# What Does a HicA Toxin Ask of a Nanobody?

The target is a HicA family toxin from Betaproteobacteria, the toxin half of a type II toxin-antitoxin system. The binder is a nanobody. Every structure and every binding effect described here is computed, not measured. Numbering runs sequentially along each chain, not by an antibody scheme.

Target sequence: MRFRVINTTVEVGMSNKHLHLLQSIYRDPPSANIHWREIESLLVHLGASIEAAHGSRFRIVLNKVEVFLHHPHNSSTCPKQEIKQIREFLAHAGVTLSSYEAGL

Starting design: QVQLVESGGGSVQAGGSLRLSCAASGRTSSINLMAWFRQAPGKERENVAVIVGISGTTYYAESVKGRFTISRDNAKNTVYLQMNSLKPEDTAVYYCAARFPGPFDAGRPGGSYYWGQGTQVTVSS

In silico complex, binder last:
């Protein structure tokens, strides 16, 4: 039997895109062109769990903070209201520009 | 606890193809991404390809874009790495990895990787 738990902070080409994305999320007003694929990638990178939930929602947990988001249509950028929910979630979970940049 | 078993490595001439497989067993429901890494002699282990959780979104190292494809079969808990147009610089031990969620702390992304034993890929010129 072979398994090991190893922390890693680096994934291919993802950390620069994640910083840019986080900057876009925290802008006021938030960027209008953030796609769900980018949000999922950021959340997974941060260590979040993402599970399908009832009614086309996803349950997301990071640092014991929970949010439910509706899945945006495949075409698409996230609505600004949903970006504001994601920002609030990240802030409550302790993910800010300064806390993220401390590990770069 | 999760076990990862790689297979499909071997020797091939430049320009050839190989397909790696990684079967995951055990507690797989919490895995939020699967990845392939490689380590050439004297070099640090580098991420080659990633496939993300629910969406199946993929990412690749620049050095392999257009030549390698990561894919998965969720029913079998297996990920694959199709490697085409292989070059001698692709010679390495290739590792499958599964990442579990974990807490984020002060710039340190959460989660931990579990690793397979690795499978050797050798590309001769």
């Amino acid at each position: 039997m072979r398994f090991r738990v190893i922390n890693t902070t680096v994934e291919v080409g993802m950390s620069n895109k994640h910083l840019h994305l986080l900057q876009s999320i925290y802008r006021d007003p938030p960027s209008a062109n953030i796609h769900w694929r980018e949000i999922e990638s950021l959340l997974v990178h941060l260590g979040a769990s993402i599970e399908a939930a009832h009614g086309s929602r996803f349950r997301i947990v990071l640092n014991k903070v929970e949010v439910f988001l509706h899945h945006p249509h495949n075409s698409s950028t996230c609505p600004k209201q949903e970006i504001k929910q994601i920002r609030e979630f990240l802030a409550h979970a302790g993910v800010t520009l300064s806390s993220y940049e401390a590990g770069l | 606890q999760v076990q990862l078993v790689e297979s499909g490595g071997g020797s091939v001439q430049a320009g050839g193809s190989l397909r790696l497989s990684c079967a995951a067993s055990g507690r797989t429901s919490s895995i939020n991404l699967m990845a392939w890494f490689r380590q050439a002699p004297g070099k640090e282990r580098e991420n080659v390809a990633v496939i993300v959780g629910i969406s199946g979104t993929t990412y690749y190292a620049e050095s392999v874009k257009g030549r390698f494809t990561i894919s998965r079969d969720n029913a079998k808990n297996t990920v694959y790495l199709q490697m085409n147009s292989l070059k001698p610089e692709d010679t390495a031990v290739y590792y499958c990895a599964a990442r579990f969620p974990g807490p984020f702390d002060a710039g340190r992304p959460g989660g931990s990787y579990y690793w397979g034993q690795g499978t050797q890929v050798t590309v001769s010129s």

How does the starting design sit? CDR1 and CDR2 lie over a target helix: the binder's Leu33 and Val52 rest on the target's Val44, and Ile54 reaches Ile50, Glu51 and Phe58. CDR3 runs along the helix end and a neighboring loop, with Phe104 among the target's Leu46, Leu62, Val95 and Tyr100. Near the target's first strand, the binder's Tyr113 bonds to Glu11, while framework Arg45 sits close to Arg4, a like charge.

Each design below is compared with the parent, the best design so far. What would you expect each time?

## 1. V52D + P109G

What if CDR2 gains an acid and CDR3 swaps a proline for glycine? The design is predicted to be strongly deleterious, and the parent stays. In the parent, Val52 rests on the target's Glu40 and Val44, and Pro109 on His45 and Leu46. With both mutations the model finds no dependable placement. Asp52 probably suffers beside Glu40, since like charges repel.

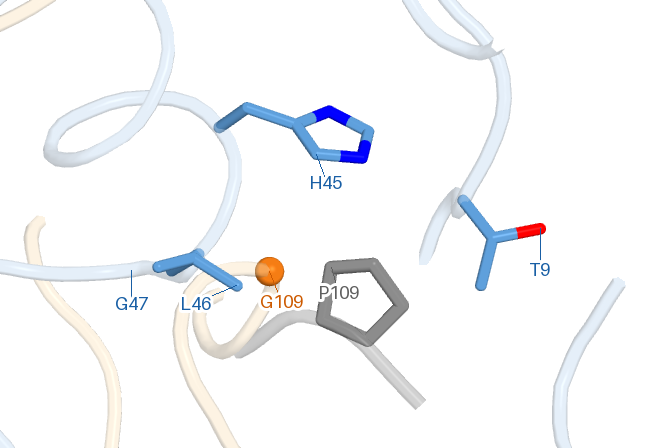
P109G, with the old side chain gray, the new one orange and the target's Thr9, His45, Leu46 and Gly47 blue, laid onto the earlier design's pose. Throughout, dashed lines are the polar contacts of just the one model drawn; the description keeps to bonds found in a majority of the models.

## 2. N32L + S55L

Can two polar residues, one in CDR1 and one in CDR2, give way to leucine? Computed binding goes up, and this design becomes the parent. Leu32 gives up Asn32's hydrogen bond to the Ala48 backbone but now touches Gly47 and Ala48 as well as Val44. Leu55 loses the serine side chain's bond to Glu40, keeps the backbone one, and spreads over Trp36, Arg37, Glu40 and His71. A greasy side chain likely suits Trp36 better than serine does, though the two mutations are not separated.

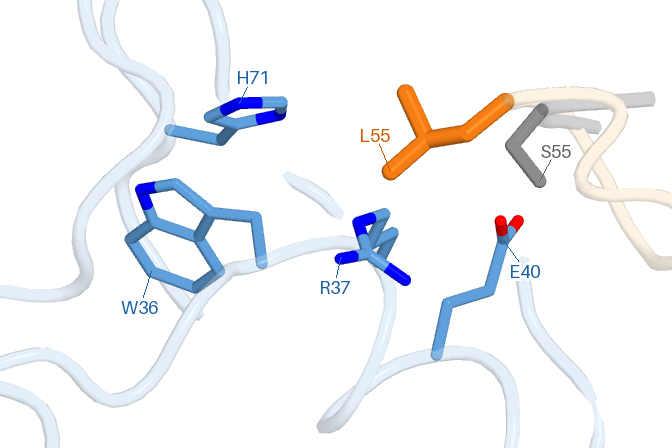
S55L beside the target's Trp36, Arg37, Glu40 and His71.

## 3. A106H + G110Y + Y113H

How does CDR3 take two histidines and a tyrosine? The design underperforms its parent in silico, so the parent stays. His106 keeps the backbone bond to the target's Gly103. Tyr110, however, loses glycine's backbone bond to His45 and only grazes Val5, while His113 drops Tyr113's contact and hydrogen bond with Glu11. Those losses plausibly outweigh a new bond from Arg99 to the Val44 backbone.

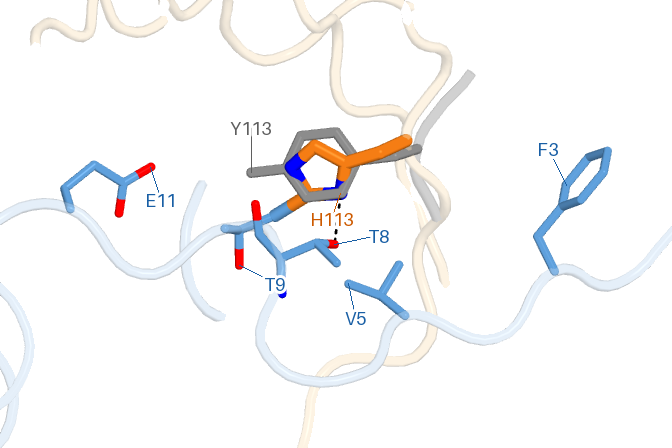
Y113H beside the target's Phe3, Val5, Thr8, Thr9 and Glu11.

## 4. G102S + F104L + S112G

What if the CDR3 phenylalanine becomes leucine, with glycine and serine trading places around it? The modelled interaction gets far weaker; the parent stays. Phe104 fills a greasy patch formed by Leu46, Leu62, Val95 and Tyr100, and Gly102 pairs backbone to backbone with Gly47. The new design has no reliable pose. Leucine, smaller and not aromatic, probably fills that patch less well, but the blame may be shared.

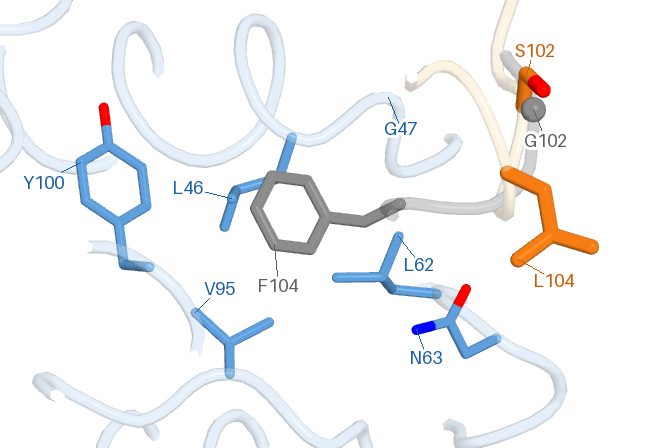
F104L and G102S, laid onto the earlier design's pose, with the target's Leu46, Gly47, Leu62, Asn63, Val95 and Tyr100.

## 5. D105R + R108Y + P109A

Do three changes in a CDR3 stretch with little target contact matter? This design is predicted to be beneficial and becomes the parent. Positions 105 and 108 have no lasting target contact before or after. Ala109 moves from His45 to Leu46, and Phe104 additionally meets Ser99. These modest shifts do not really explain the gain, and no single mutation can claim it.

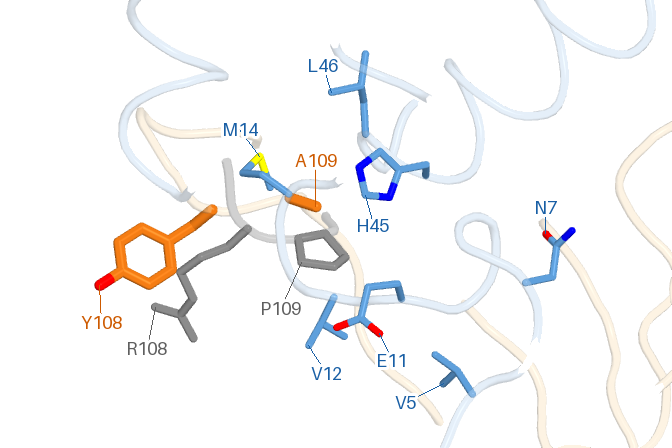
P109A and R108Y near the target's Val5, Asn7, Glu11, Val12, Met14, His45 and Leu46.

## 6. F100L + G110L + G111A

Does more greasy surface in CDR3 pay off? The design is expected to hurt binding, and the parent stays. Leu110 now lies against the target's Arg2 and Ala111 brushes Phe3, while Leu100, like Phe100, touches nothing. Elsewhere Asn47 meets Glu11, Phe104 reaches Val5 but leaves Ser99, and Gly107 bonds to the Val5 backbone. The contact list looks richer, so it does not explain the drop.

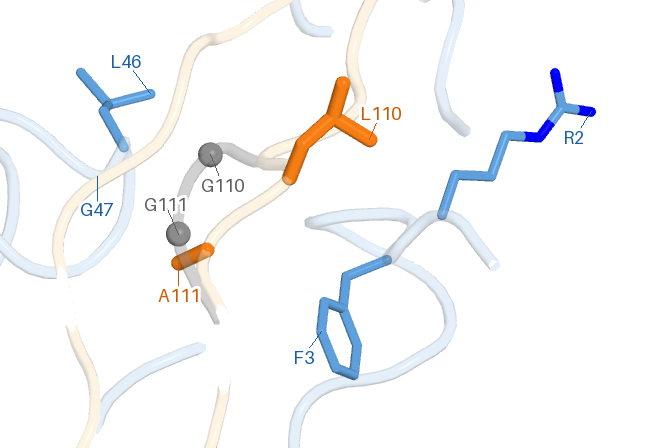
G111A and G110L beside the target's Arg2, Phe3, Leu46 and Gly47.

## 7. G56S + Y113R

Could arginine replace the CDR3 tyrosine while CDR2 trades glycine for serine? Computed binding goes down steeply; the parent stays. Both positions make only light contact in the parent, Gly56 with Glu40 and Tyr113 with Phe3 and Val10. The new design leaves the model unsure where to dock it. Such faint contacts cannot account for so large a loss.

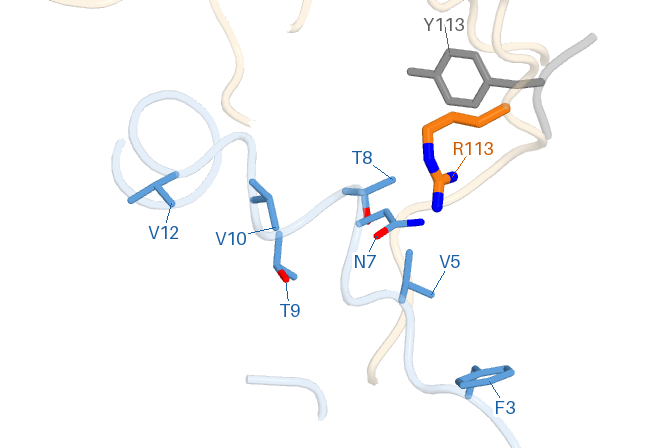
Y113R near the target's Phe3, Val5, Asn7, Thr8, Thr9, Val10 and Val12.

## 8. L32N + F100L + G110L

What if asparagine returns to CDR1 while two leucines enter CDR3? The modelled interaction gets weaker, and the parent stays. Asn32 keeps Val44 and regains its bond to the Ala48 backbone, and Arg99 gains one to the Val44 backbone. Leu100 touches nothing, Leu110 trades a glancing contact with Leu46 for one with Val5, and Phe104 loses Ser99. The visible changes do not settle why.

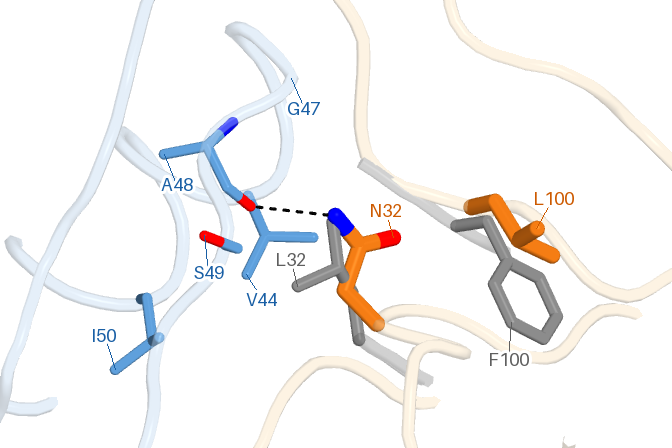
L32N and F100L near the target's Val44, Gly47, Ala48, Ser49 and Ile50.

## 9. L33F + I54M + R99H

Can each CDR accept a near relative of its own residue? The design is predicted to be strongly deleterious, so the parent stays. Leu33 sits on Val44, Ile54 on Phe58 with a backbone bond to Glu40, and Arg99 bonds to the His45 backbone. No trustworthy pose survives the three swaps. The bulkier Phe33 may crowd Val44, but the design cannot show which change matters most.

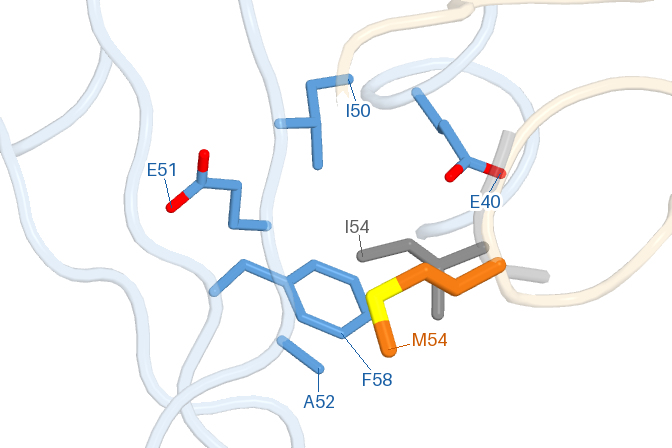
I54M, laid onto the earlier design's pose, with the target's Glu40, Ile50, Glu51, Ala52 and Phe58.

## 10. L32N + G110L + G111A

Does asparagine at 32 fare differently beside Leu110 and Ala111? The design is predicted to be neutral, and the parent stays. Asn32 again bonds to the Ala48 backbone, Ala111 pairs backbone to backbone with Phe3, and Arg99 bonds to the Val44 backbone. Leu110 merely skims Arg2, Phe3 and Arg4, and Phe104 loses Ser99. Gains and losses seem to cancel.

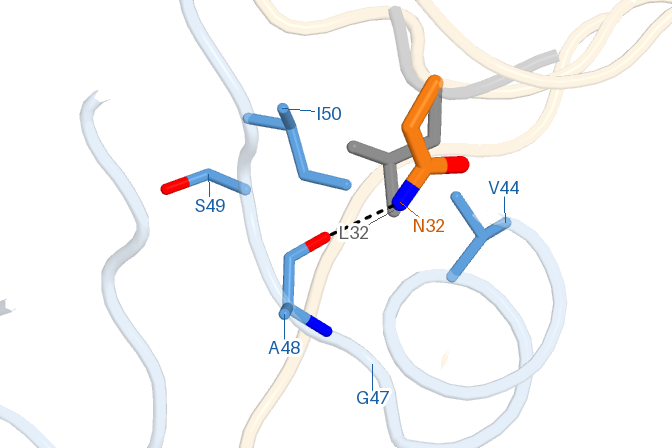
L32N beside the target's Val44, Gly47, Ala48, Ser49 and Ile50.

## 11. G110L + G111A + S112D

What if Leu32 stays and an acid enters late in CDR3? In silico, the design performs on a par with its parent, which stays. The binder shifts: Leu110 meets Val10, Asn47 meets Glu11 and Tyr59 meets Val12. Arg99 switches its bond from the His45 backbone to that of Val44, and Gly107 loses its backbone pairing with Ser99. Ala111 and Asp112 touch nothing. Again the trade looks even.

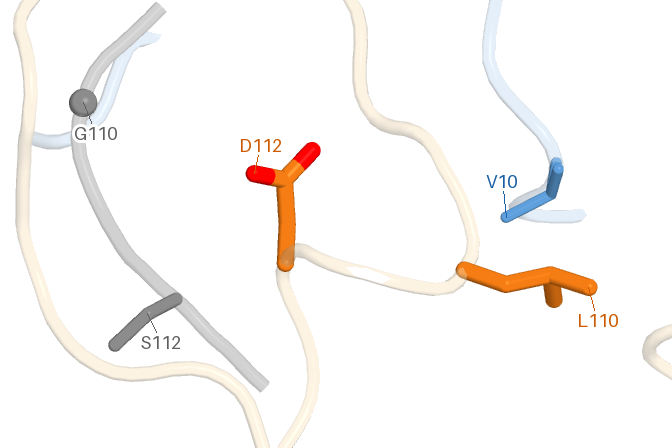
G110L and S112D with the target's Val10, the old binder laid onto the new pose.

## 12. L32N + G110L

And with only these two mutations? Computed binding goes down, and the parent stays. Asn32 makes its familiar bond to the Ala48 backbone, Leu110 just grazes Val5, and Phe104 loses Ser99. Design 10 is this pair plus G111A, and it holds level, so Ala111 appears to offset the loss in this setting, perhaps through its backbone bond to Phe3.

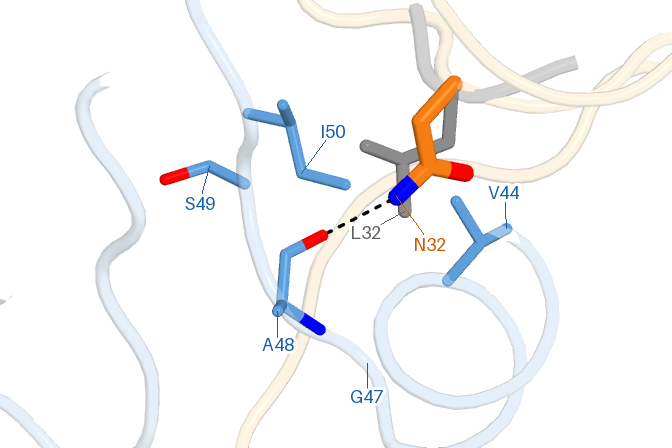
L32N near the target's Val44, Gly47, Ala48, Ser49 and Ile50.

## 13. I54V + Y59R + G107A

How much do a trimmed isoleucine, a new arginine and a lost glycine change? A great deal: the design is expected to hurt binding badly, and the parent stays. Ile54 holds Phe58 and Glu40, Tyr59 lightly touches Ser41, and Gly107 pairs with the Ser99 backbone. Afterward no convincing pose emerges. Valine's smaller side chain may reach Phe58 less well, but three changes arrive together.

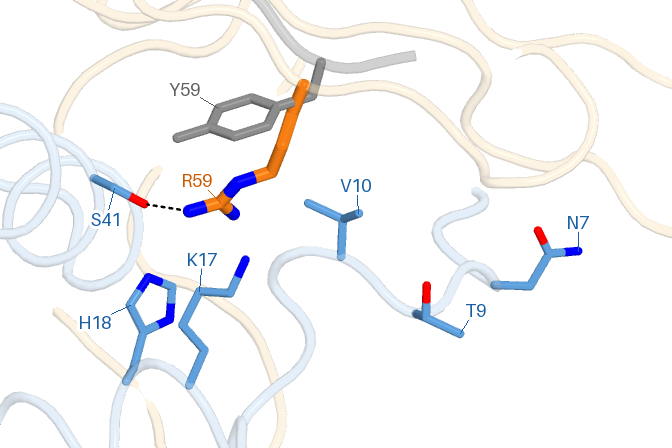
Y59R near the target's Asn7, Thr9, Val10, Lys17, His18 and Ser41.

## 14. L33Y + Y59R + F104L

What if one design alters a core residue in CDR1, another in CDR3, and Tyr59 too? It falls far behind its parent in silico, and the parent stays. Leu33 covers Val44, while Phe104 sits among Leu46, Leu62, Val95, Ser99 and Tyr100. The model loses its grip on the complex. Swapping aromatic Phe104 for a smaller leucine is a likely contributor, as in design 4, but not an isolated one.

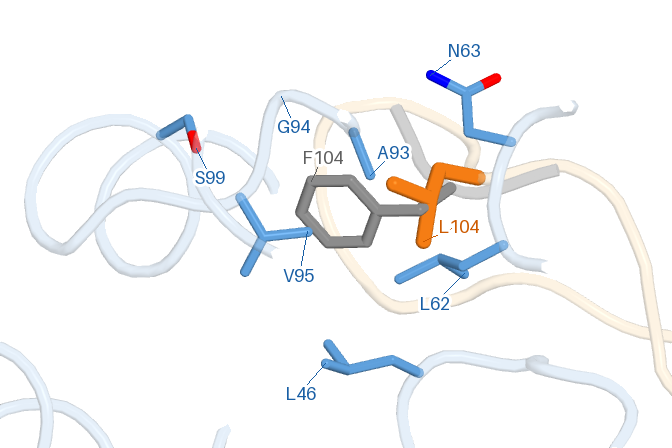
F104L among the target's Leu46, Leu62, Asn63, Ala93, Gly94, Val95 and Ser99.

## 15. L32N + G110L + S112D

Take the pair from design 12 and add Asp112: does it matter? This design outperforms its parent in silico and takes its place. Since the pair alone is predicted to be deleterious, S112D makes the difference in this setting. Yet Asp112 touches no target residue. The pose shifts instead: Arg105 pairs with the Leu46 backbone, and Ala106 bonds to His45 through its backbone and meets Tyr100. Arg99's bond to the His45 backbone and Gly107's to Ser99 disappear. How Asp112 favors this pose, the contacts do not say.

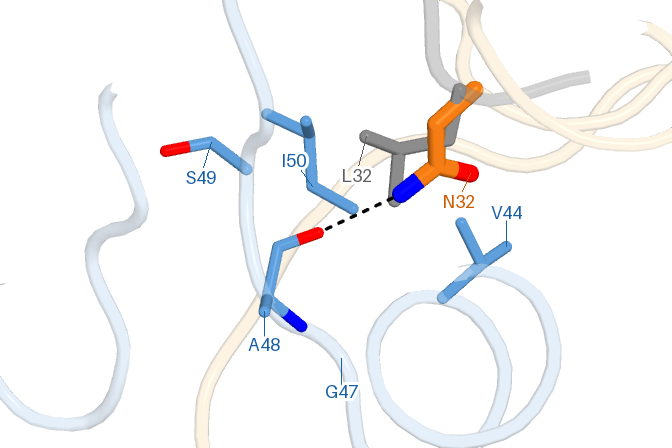
L32N beside the target's Val44, Gly47, Ala48, Ser49 and Ile50.

## 16. P101T + A106F + Y108L

Can the rearranged CDR3 take a bulky residue at 106 and lose its tyrosine at 108? The modelled interaction gets much weaker; the parent stays. Pro101 touches Ala48 and Ser49, Ala106 nestles by Tyr100, Gly103 and Leu104, and Tyr108 now bonds to the His45 and Gly47 backbones. The new design has no stable predicted placement. Leucine's side chain cannot make Tyr108's hydrogen bonds, a probable part of the loss.

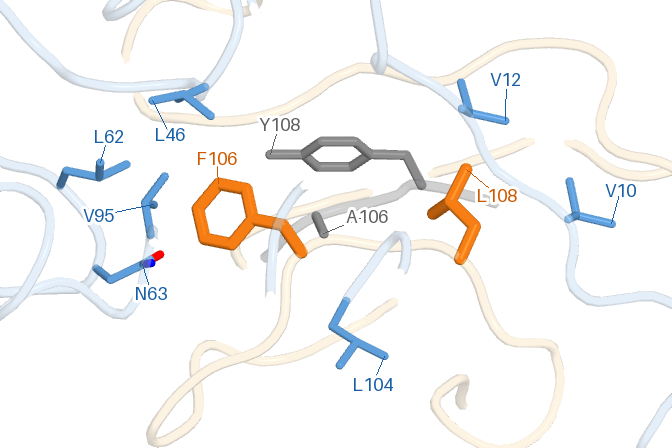
A106F and Y108L near the target's Val10, Val12, Leu46, Leu62, Asn63, Val95 and Leu104.

## 17. V50E + R99V

What if a charge appears in CDR2 and another vanishes from CDR3? Computed binding drops sharply, and the parent stays. Here a pose does emerge. Glu50 bonds to His45 and touches Val10, but Val99 cannot replace Arg99's salt bridge with Glu11. Asn47's bond to the Val12 backbone goes too, as do the bonds of Ala106 and Tyr108 to His45. Losing the opposite-charge pair is a likely cause, though V50E is not ruled out.

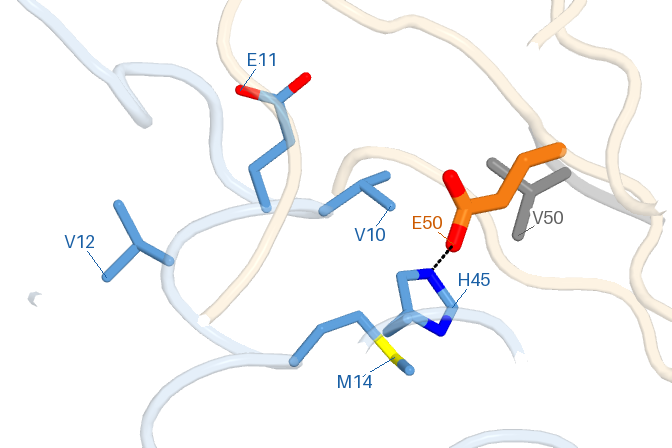
V50E near the target's Val10, Glu11, Val12, Met14 and His45.

## 18. I54D + P101L + G102R

Would an acid work at 54, with larger side chains at 101 and 102? The design is predicted to be severely deleterious; the parent stays. Ile54 lies against Ile50, Glu51, Ala52 and Phe58, Pro101 against Ala48 and Ser49, and Gly102 pairs with the Gly47 backbone. The variant yields no pose worth trusting. An acid probably fits poorly among greasy residues and beside Glu51.

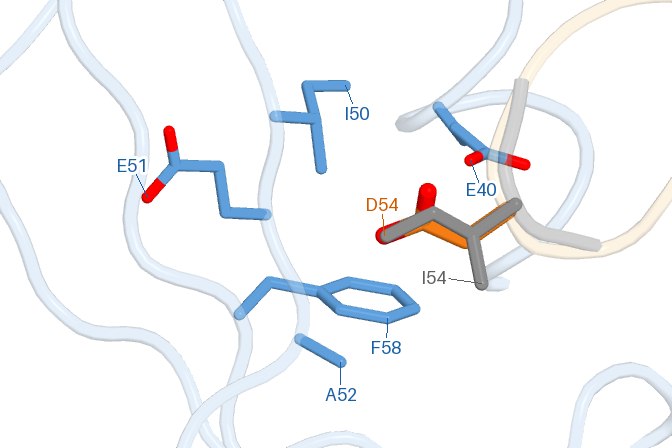
I54D, laid onto the earlier design's pose, with the target's Glu40, Ile50, Glu51, Ala52 and Phe58.

## 19. G102N + Y113D

And a smaller change at 102, with an acid at 113? The design is expected to hurt binding greatly, and the parent stays. Gly102 pairs with the Gly47 backbone, and Tyr113 contacts and hydrogen-bonds Glu11. With both replaced, the predicted docking falls apart. Asp113 would put a negative charge near Glu11, a plausible source of repulsion.

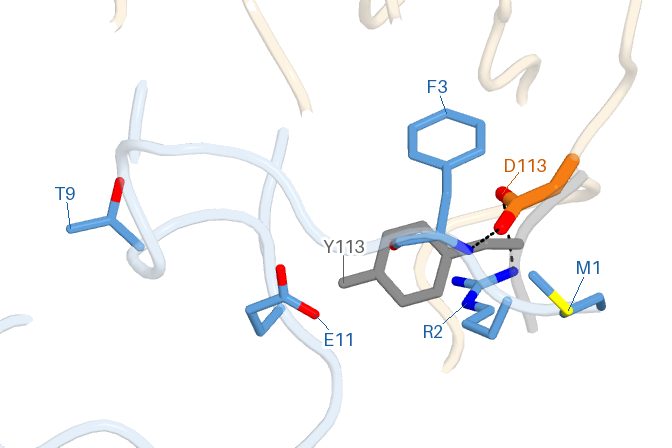
Y113D near the target's Met1, Arg2, Phe3, Thr9 and Glu11.

## Where does this leave the binder?

Design 15 is the overall best, with predicted binding far stronger than the starting design's. It carries S55L, D105R, R108Y, P109A, G110L and S112D; position 32 is asparagine again, as at the start.

Final design: QVQLVESGGGSVQAGGSLRLSCAASGRTSSINLMAWFRQAPGKERENVAVIVGILGTTYYAESVKGRFTISRDNAKNTVYLQMNSLKPEDTAVYYCAARFPGPFRAGYALGDYYWGQGTQVTVSS

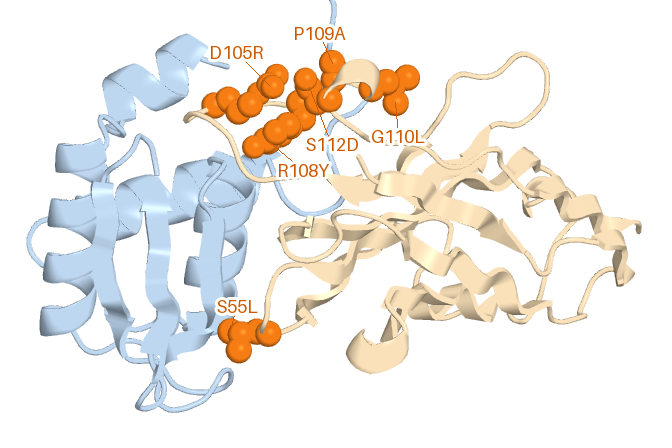
The whole final complex, target pale blue and binder pale orange, with side chains that differ from the start as orange spheres.

## What does this target want from a binder?

The predictions favor greasy side chains over the helix and the strand beside it: Leu33 on Val44, Ile54 by Ile50 and Phe58, and Leu55 near Arg37 and Glu40. Every replacement tried at 33 or 54 falls far, though always in company. In CDR3 they favor aromatic Phe104 in its greasy patch, and Gly102 and Pro101 beside Gly47 and Ala48; no substitute tried at these positions succeeds, but none is tested alone.

Around Glu11, they favor Arg99 for its charge and Tyr113 for its contact and hydrogen bond. Opposite charge alone is no guarantee, since Y113R also fails, alongside G56S. Tyr108 and a small residue at 106 suit the final pose.

What should be avoided? Acids near Glu40, Glu51 or Glu11 are poor bets, as is arginine at 59, which fails in two combinations. Some positions depend on their neighbors: Asn32 and Leu110 appear in losing, neutral and winning designs. Asp112 is the clearest single influence, yet it works without touching the target, a reminder that a residue can matter through the pose it favors.